Designing a minibinder against guanylate kinase

The surface that this minibinder covers on guanylate kinase spans helices, strands and loops. It includes a hydrophobic pocket, a group of aromatic side chains, an acidic patch and a loop bearing two arginines.

Target sequence: MSSAASLRPIVISGPSGTGKSTLLKRLFDEYPDTFGFSVSHTTRKPRPGEEDGKAYHFVSRDAFKELIDQNGFVEHAEFSKNLYGTSVKAIQDVAGQGRRCVLDIDSQGVKLIKANHAHLKPIYVFLSPPSLASLRTRLSGRGTESEDSLRSRLEASKGEIEYARTGAYDTVIVNDDLDKAYQKLKAVAVEDRLEADSKVPPMDEDPAELAANA

Starting binder, 69 residues: MKYTEIEKQFLRFSLISKLSRAYLQYKQQGKPDEFPIMLQEFYGGISIEEIEEAKDIDSLVDKILDKIL

A model of the two together, with the target as the first chain:
Amino acid sequence: MSSAASLRPIVISGPSGTGKSTLLKRLFDEYPDTFGFSVSHTTRKPRPGEEDGKAYHFVSRDAFKELIDQNGFVEHAEFSKNLYGTSVKAIQDVAGQGRRCVLDIDSQGVKLIKANHAHLKPIYVFLSPPSLASLRTRLSGRGTESEDSLRSRLEASKGEIEYARTGAYDTVIVNDDLDKAYQKLKAVAVEDRLEADSKVPPMDEDPAELAANA
Amino acid sequence: MKYTEIEKQFLRFSLISKLSRAYLQYKQQGKPDEFPIMLQEFYGGISIEEIEEAKDIDSLVDKILDKIL
């Protein structure tokens, strides 16, 4: 059974193409009652059939802005005149249900949580490819990417890896073998085995993949 | 691979968070017209027309998820 420490939210990051969704699906399938997800807030009106508290917490703009002023969101943004946000309370409500909240958040979101919401004490997990060369092979093997698209995705991935190399994450999982990566994810997420000495994700010194940016 | 409704909802909220923050960054830089180009470069299966036709972030996320699921 999870202790109070095991109710800490898990913030998982990692570039596209590293198998993050596959690993998380496997985790959720094996442990269907252990994890939960925060329900986002929005100012858009409910669509027919949408229930408040399930699809979103539907709130007025004034209520949303009041929560911003109270530092009540770990992240928020505006899209097409509507506001969207992940609230601190929604994350804490998941823990109140006896479930561990899982958040899929990029490096920019991690920086914001560390700066403004360290009190949540998240467990930060980075899922890394074994190399940029490996990631490029996976992305280019689809045969549909332009050179510009591939370059942009690799540069974004490099930025995520560079941030992880600063020691920002509690655990780095290198996904070279899906089964082994899954066992490491399970050890963190279910067994609370936090390594004091997190590994630095690999970074190719050979810019051949970046030179092939071409 | 079949996704449960809960897994789809998790992916949905994750995309909403990431895309709305990305859009806000482009808007704050005075470059909102570059967001559809970046998004197409990231999600090569979605066209600029599909992105520009989206009336809200939910519609955009739906189109992306249709290509994954």

At the start, the binder's first helix sets F10 against target L24, F28, F37, V102 and D104, and F13 against target V39, S40 and Y56. Its fourth helix brings I57 to target F79 and Y84, and D58 to target R44. Each design below is made by editing the running best, which is initially the starting binder. All structures and binding effects described here are computed, and none is measured.

Design 1. The edits T4G and S20R give a design that is inferior by the score. Binder T4, in the opening loop, has no lasting contact with the target, while binder S20, in the first helix, only grazes target A77, E78 and F79. The edited binder cannot be placed reliably. Arginine may be too large for the space, or glycine may loosen the chain, but the two effects cannot be separated.

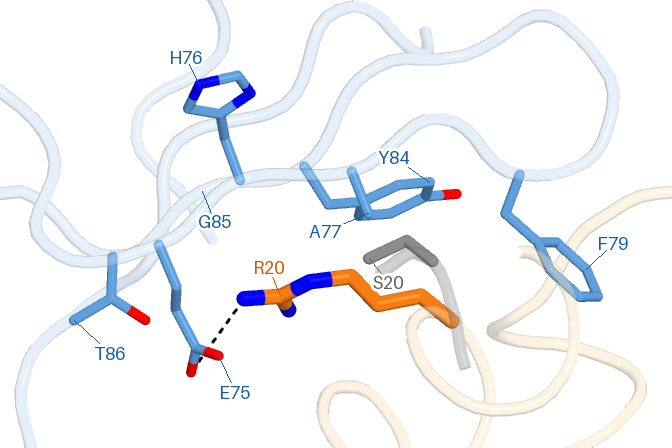
The S20R edit is shown with the old side chain in gray, the new one in orange, and target residues including A77, F79 and Y84 in blue. In every panel, a dashed line is a polar contact in that particular model; some don't hold up in repeat predictions, and the text doesn't count them.

Design 2. With F35R and I57T, predicted affinity falls. In the second helix, binder F35 rests against target F79, whereas the arginine merely brushes target S152. The threonine keeps the isoleucine's contacts with target F79 and Y84 but offers less nonpolar surface. The binder shifts, and although its I51 now reaches target F79, poorer hydrophobic cover of that ring is a plausible cost.

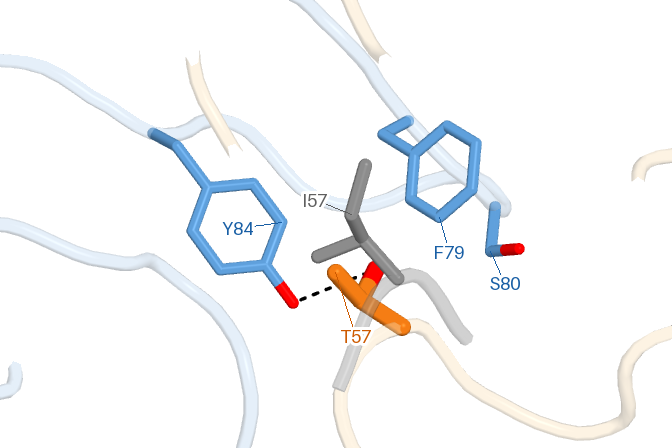
The I57T edit appears beside target F79, S80 and Y84.

Design 3. Combining F10Y with F13E is predicted to destabilize the complex. The tyrosine still meets target L24, F28 and F37 but loses V102 and D104. The glutamate trades packing against target V39, S40 and Y56 for a hydrogen bond to S40. Both edits bring polar groups to sites that held a nonpolar ring, so either could be responsible.

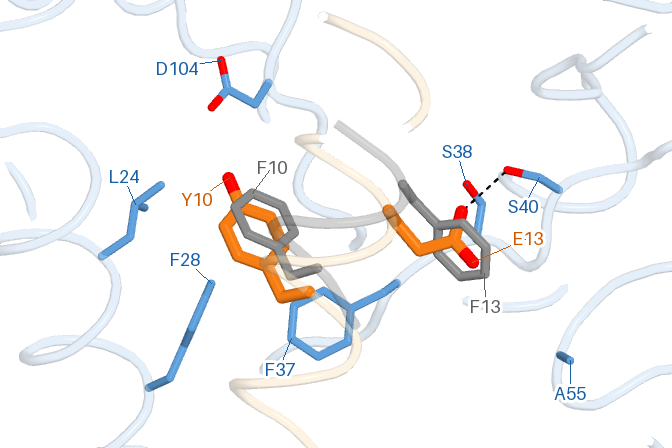
The F10Y and F13E edits are drawn with target residues including L24, F28, F37, S40 and D104.

Design 4. R12K leaves predicted affinity about the same. Binder R12, in the first helix, lies near the like charge of target R47, while the lysine only skims target Y56. Binder S59 gains a hydrogen bond to target R47, and binder Q9 loses one to the backbone of target K54. These changes may offset each other, and the edit is not kept.

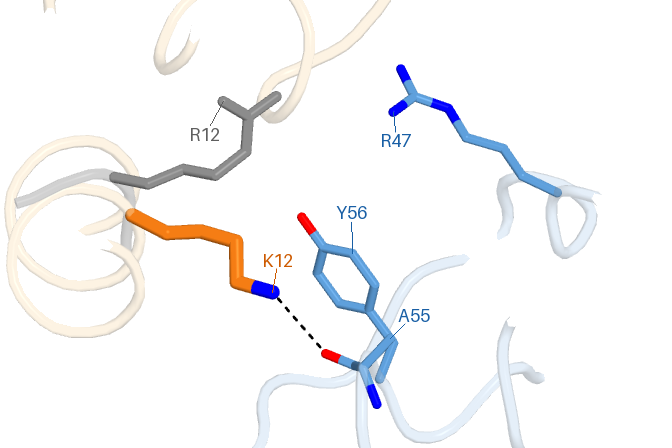
The R12K edit is shown near target R47, A55 and Y56.

Design 5. A binder carrying F13E and D58F is far less likely to bind, by the model. No dependable complex emerges, so only the old contacts offer clues. Binder D58 forms a salt bridge with target R44 and hydrogen bonds with target Y56 and Y84, none of which phenylalanine can supply. Since design 3 also carries F13E and suffers less, losing this carboxylate probably adds to the damage.

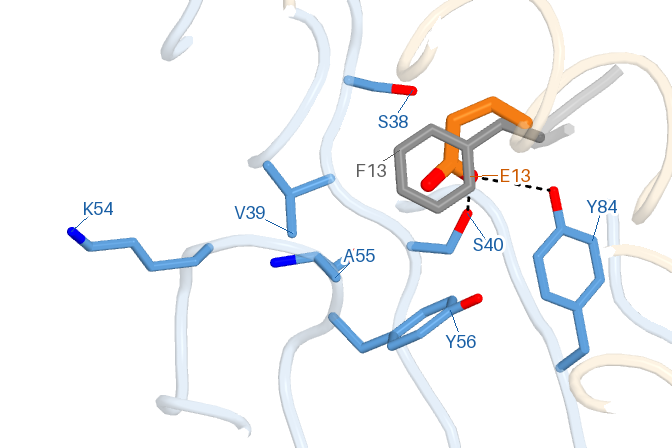
The F13E edit is seen among target residues including V39, S40 and Y56.

Design 6. R21K is roughly level with the running best by the score. From the first helix, binder R21 forms salt bridges with target E75 and D106. Lysine preserves both and also lies against E75, suggesting that either positive side chain suits this acidic patch. The starting binder remains the running best.

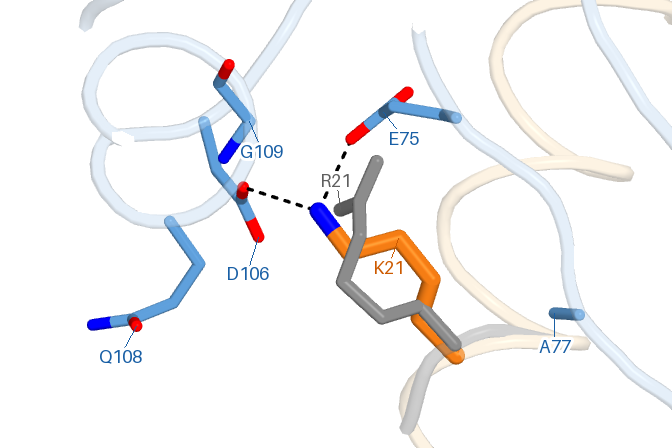
The R21K edit appears with target E75, A77, D106, Q108 and G109.

Design 7. Together, S17M and F42Q are expected to enhance affinity. Binder S17, in the first helix, hydrogen-bonds to target E75, whereas the longer methionine lies across target E75, H76, A77 and Y84. In the second helix, the glutamine exchanges the phenylalanine's contact with target R153 for a hydrogen bond to target S16. Methionine may fill space that serine leaves empty, though neither edit is tested alone. Both are carried forward in the new running best.

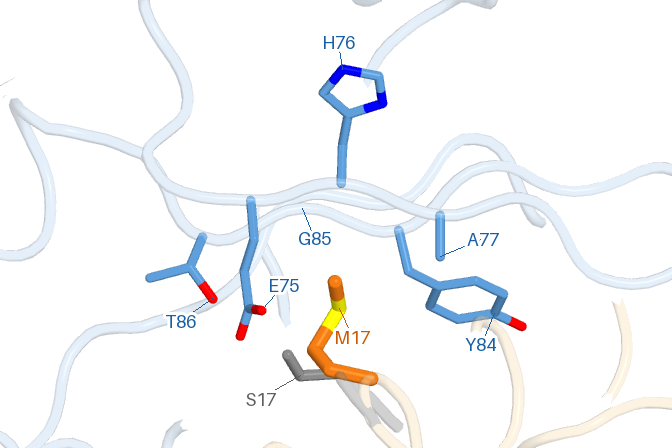
The S17M edit is drawn with target residues including E75, H76, A77 and Y84.

Design 8. F13P and I57R are expected to reduce affinity. Proline retains only a glancing contact with target S40 and, lacking a backbone NH, may distort the first helix. The arginine reaches target F79 but gives up Y84. The binder also moves, and its M1, K2 and E7 lose their interactions with target K25.

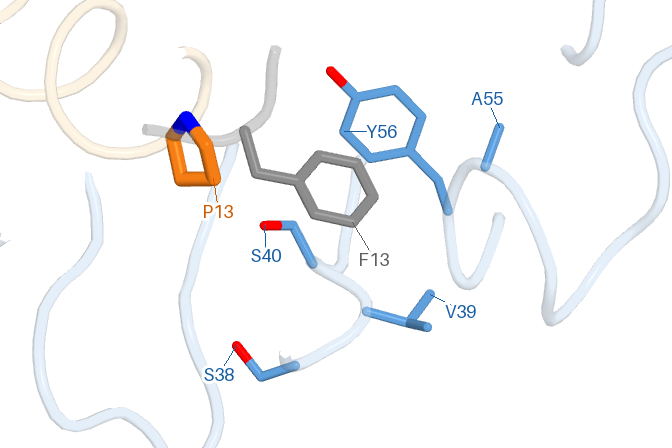
The F13P edit is shown beside target S38, V39, S40, A55 and Y56.

Design 9. Predicted affinity falls with Y3Q and R12Q. Binder Y3 lies against target K25, but its replacement meets target D29 instead, and binder M1 and K2 also lose hold of K25. Binder position 12 has no stable contact before or after the edit. This points to a loosened amino terminus as the cause, without proving it.

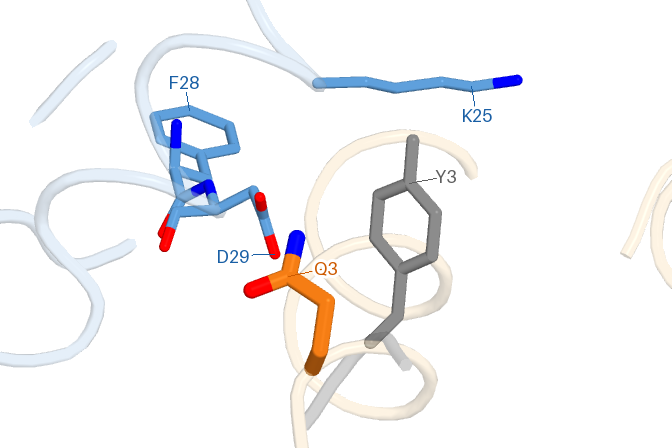
The Y3Q edit appears with target K25, F28 and D29, with the old binder laid onto the new pose.

Design 10. The pair I16L and I57W is inferior to the running best by the score. In the first helix, the leucine keeps a contact with target Y84 and adds F79. The tryptophan keeps target F79 and hydrogen-bonds to target S80, but both it and binder M17 lose target Y84. The bulky ring may disturb packing around that tyrosine by more than the new contacts repay.

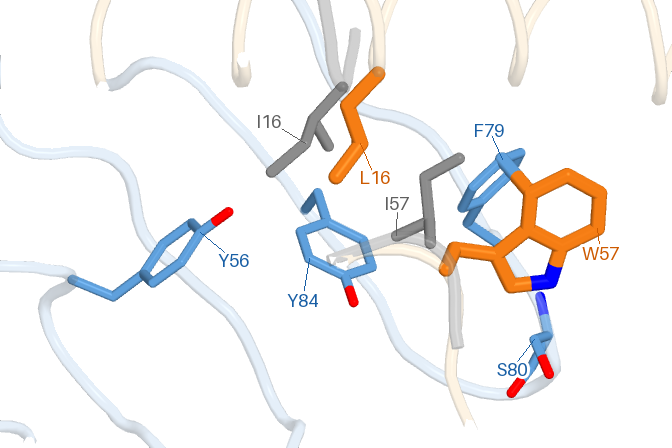
The I57W and I16L edits are seen with target Y56, F79, S80 and Y84.

Design 11. F13Y with S20W is predicted to destabilize the complex severely. In the running best, binder F13 sits against target V39, S40 and Y56, and binder S20 against target F79. The edited binder has no trustworthy placement from which to read new contacts. Both edits enlarge side chains that already touch the target, so crowding is a reasonable inference.

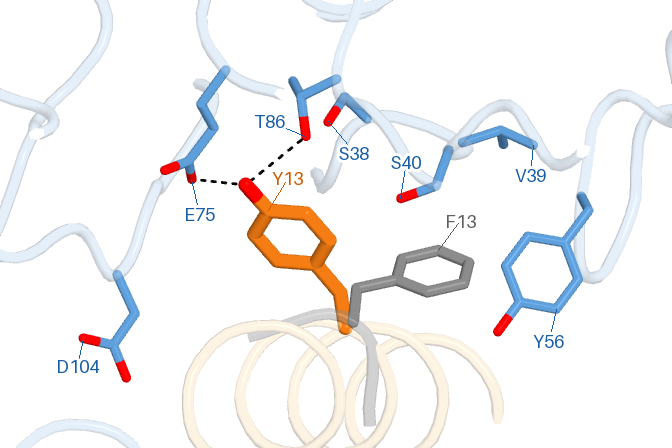
The F13Y edit is drawn among target residues including V39, S40, Y56 and D104.

Design 12. With R21K and L60I, predicted affinity rises. Binder R21 pairs only with target E75 in the running best, while the lysine pairs with both E75 and D106. In the fourth helix, binder L60 has no consistent contact, while the isoleucine reaches target F79. The neutral result for R21K in design 6 hints that L60I matters, but the surrounding sequence has since changed. Both edits join the running best.

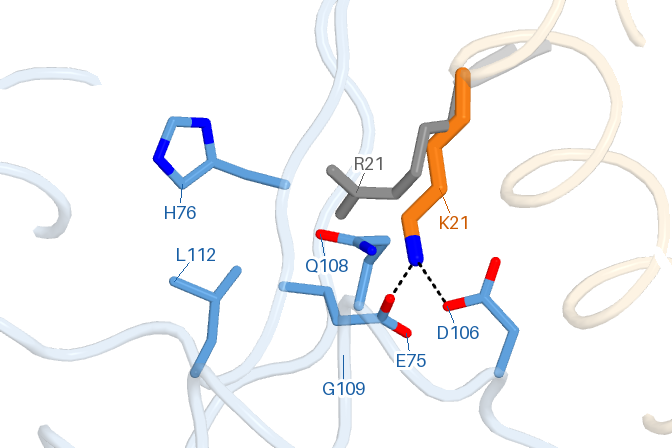
The R21K edit is shown with target residues including E75, D106 and Q108.

Design 13. D56Y is expected to leave affinity essentially unchanged. Binder D56, in the loop before the fourth helix, touches target R44 and forms a salt bridge with target R47. Tyrosine gives up the bridge and rests against target R44 and N82, so added packing may compensate for the lost charge pair. The aspartate is retained.

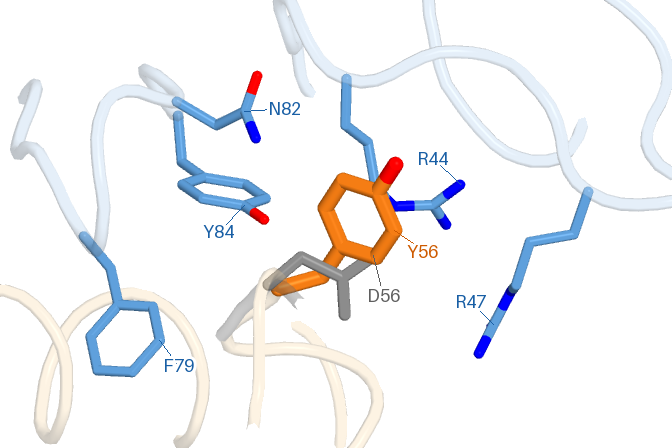
The D56Y edit appears beside target R44, R47, F79, N82 and Y84.

Design 14. R12K, applied to the current running best, is superior by the score. The arginine lies near target R47, and the lysine lies near both target R44 and R47. These are all like charges, so the contacts do not explain the gain. The edit is carried forward, and its contrast with design 4 suggests that an edit's effect can depend on the rest of the binder.

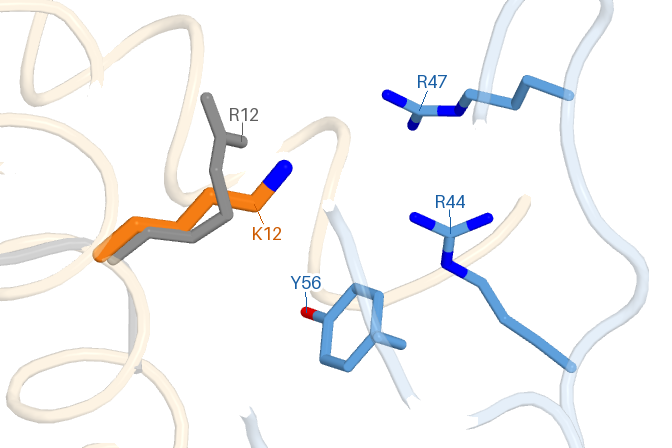
The R12K edit is drawn near target R44, R47 and Y56.

Design 15. With F10I and D58P, predicted affinity falls sharply. Binder F10 occupies the pocket formed by target L24, F28, F37, V102, L103 and D104, while binder D58 ties together target R44, Y56 and Y84. No reliable arrangement is found after the edits. Isoleucine probably underfills the pocket, and proline cannot reproduce the aspartate's polar bonds, but the share of each is unknown.

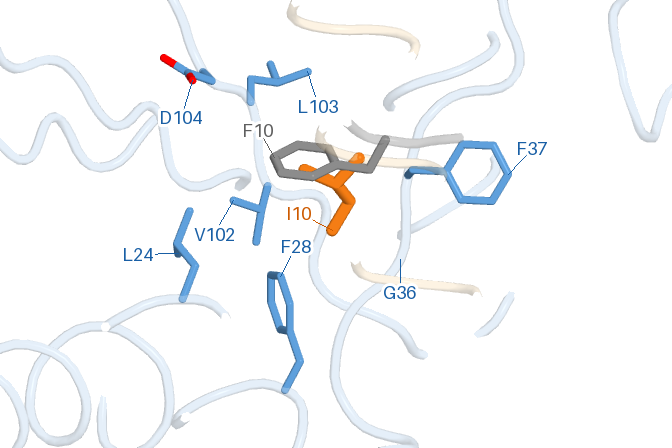
The F10I edit is seen with target residues including L24, F28, F37, V102 and L103.

The best design overall is design 14, which carries R12K, S17M, R21K, F42Q and L60I. By the model, it is far more likely to bind than the starting binder, and its interface is predicted with confidence.

Final binder: MKYTEIEKQFLKFSLIMKLSKAYLQYKQQGKPDEFPIMLQEQYGGISIEEIEEAKDIDSIVDKILDKIL

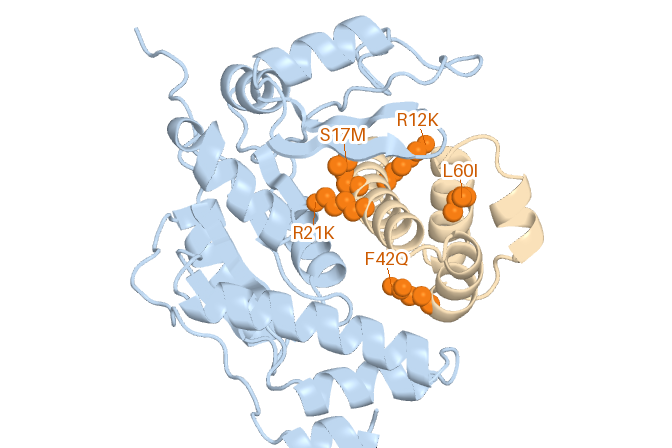
The whole final complex is shown with the target in pale blue, the binder in pale orange and the side chains that differ from the start as orange spheres.

Against this target, the predictions favor a first helix with phenylalanine at binder position 10, in the pocket around target F28 and F37, and at position 13, against target V39 and Y56. They favor methionine at binder position 17, across target E75 to A77 and Y84, and a positive side chain at 21, facing target E75 and D106. In the fourth helix, isoleucines at binder positions 57 and 60 cover target F79, joined by binder F35, while aspartate at 58 links target R44, Y56 and Y84. The favored binder also keeps Y3 against target K25 and has glutamine at 42 and lysine at 12, the last helping only in the later sequence.

Most of these preferences rest on paired edits and are therefore tentative. The predictions disfavor designs that replace binder F10, F13 or D58, put a bulky side chain at position 20, or exchange I57 for a polar, charged or much larger residue.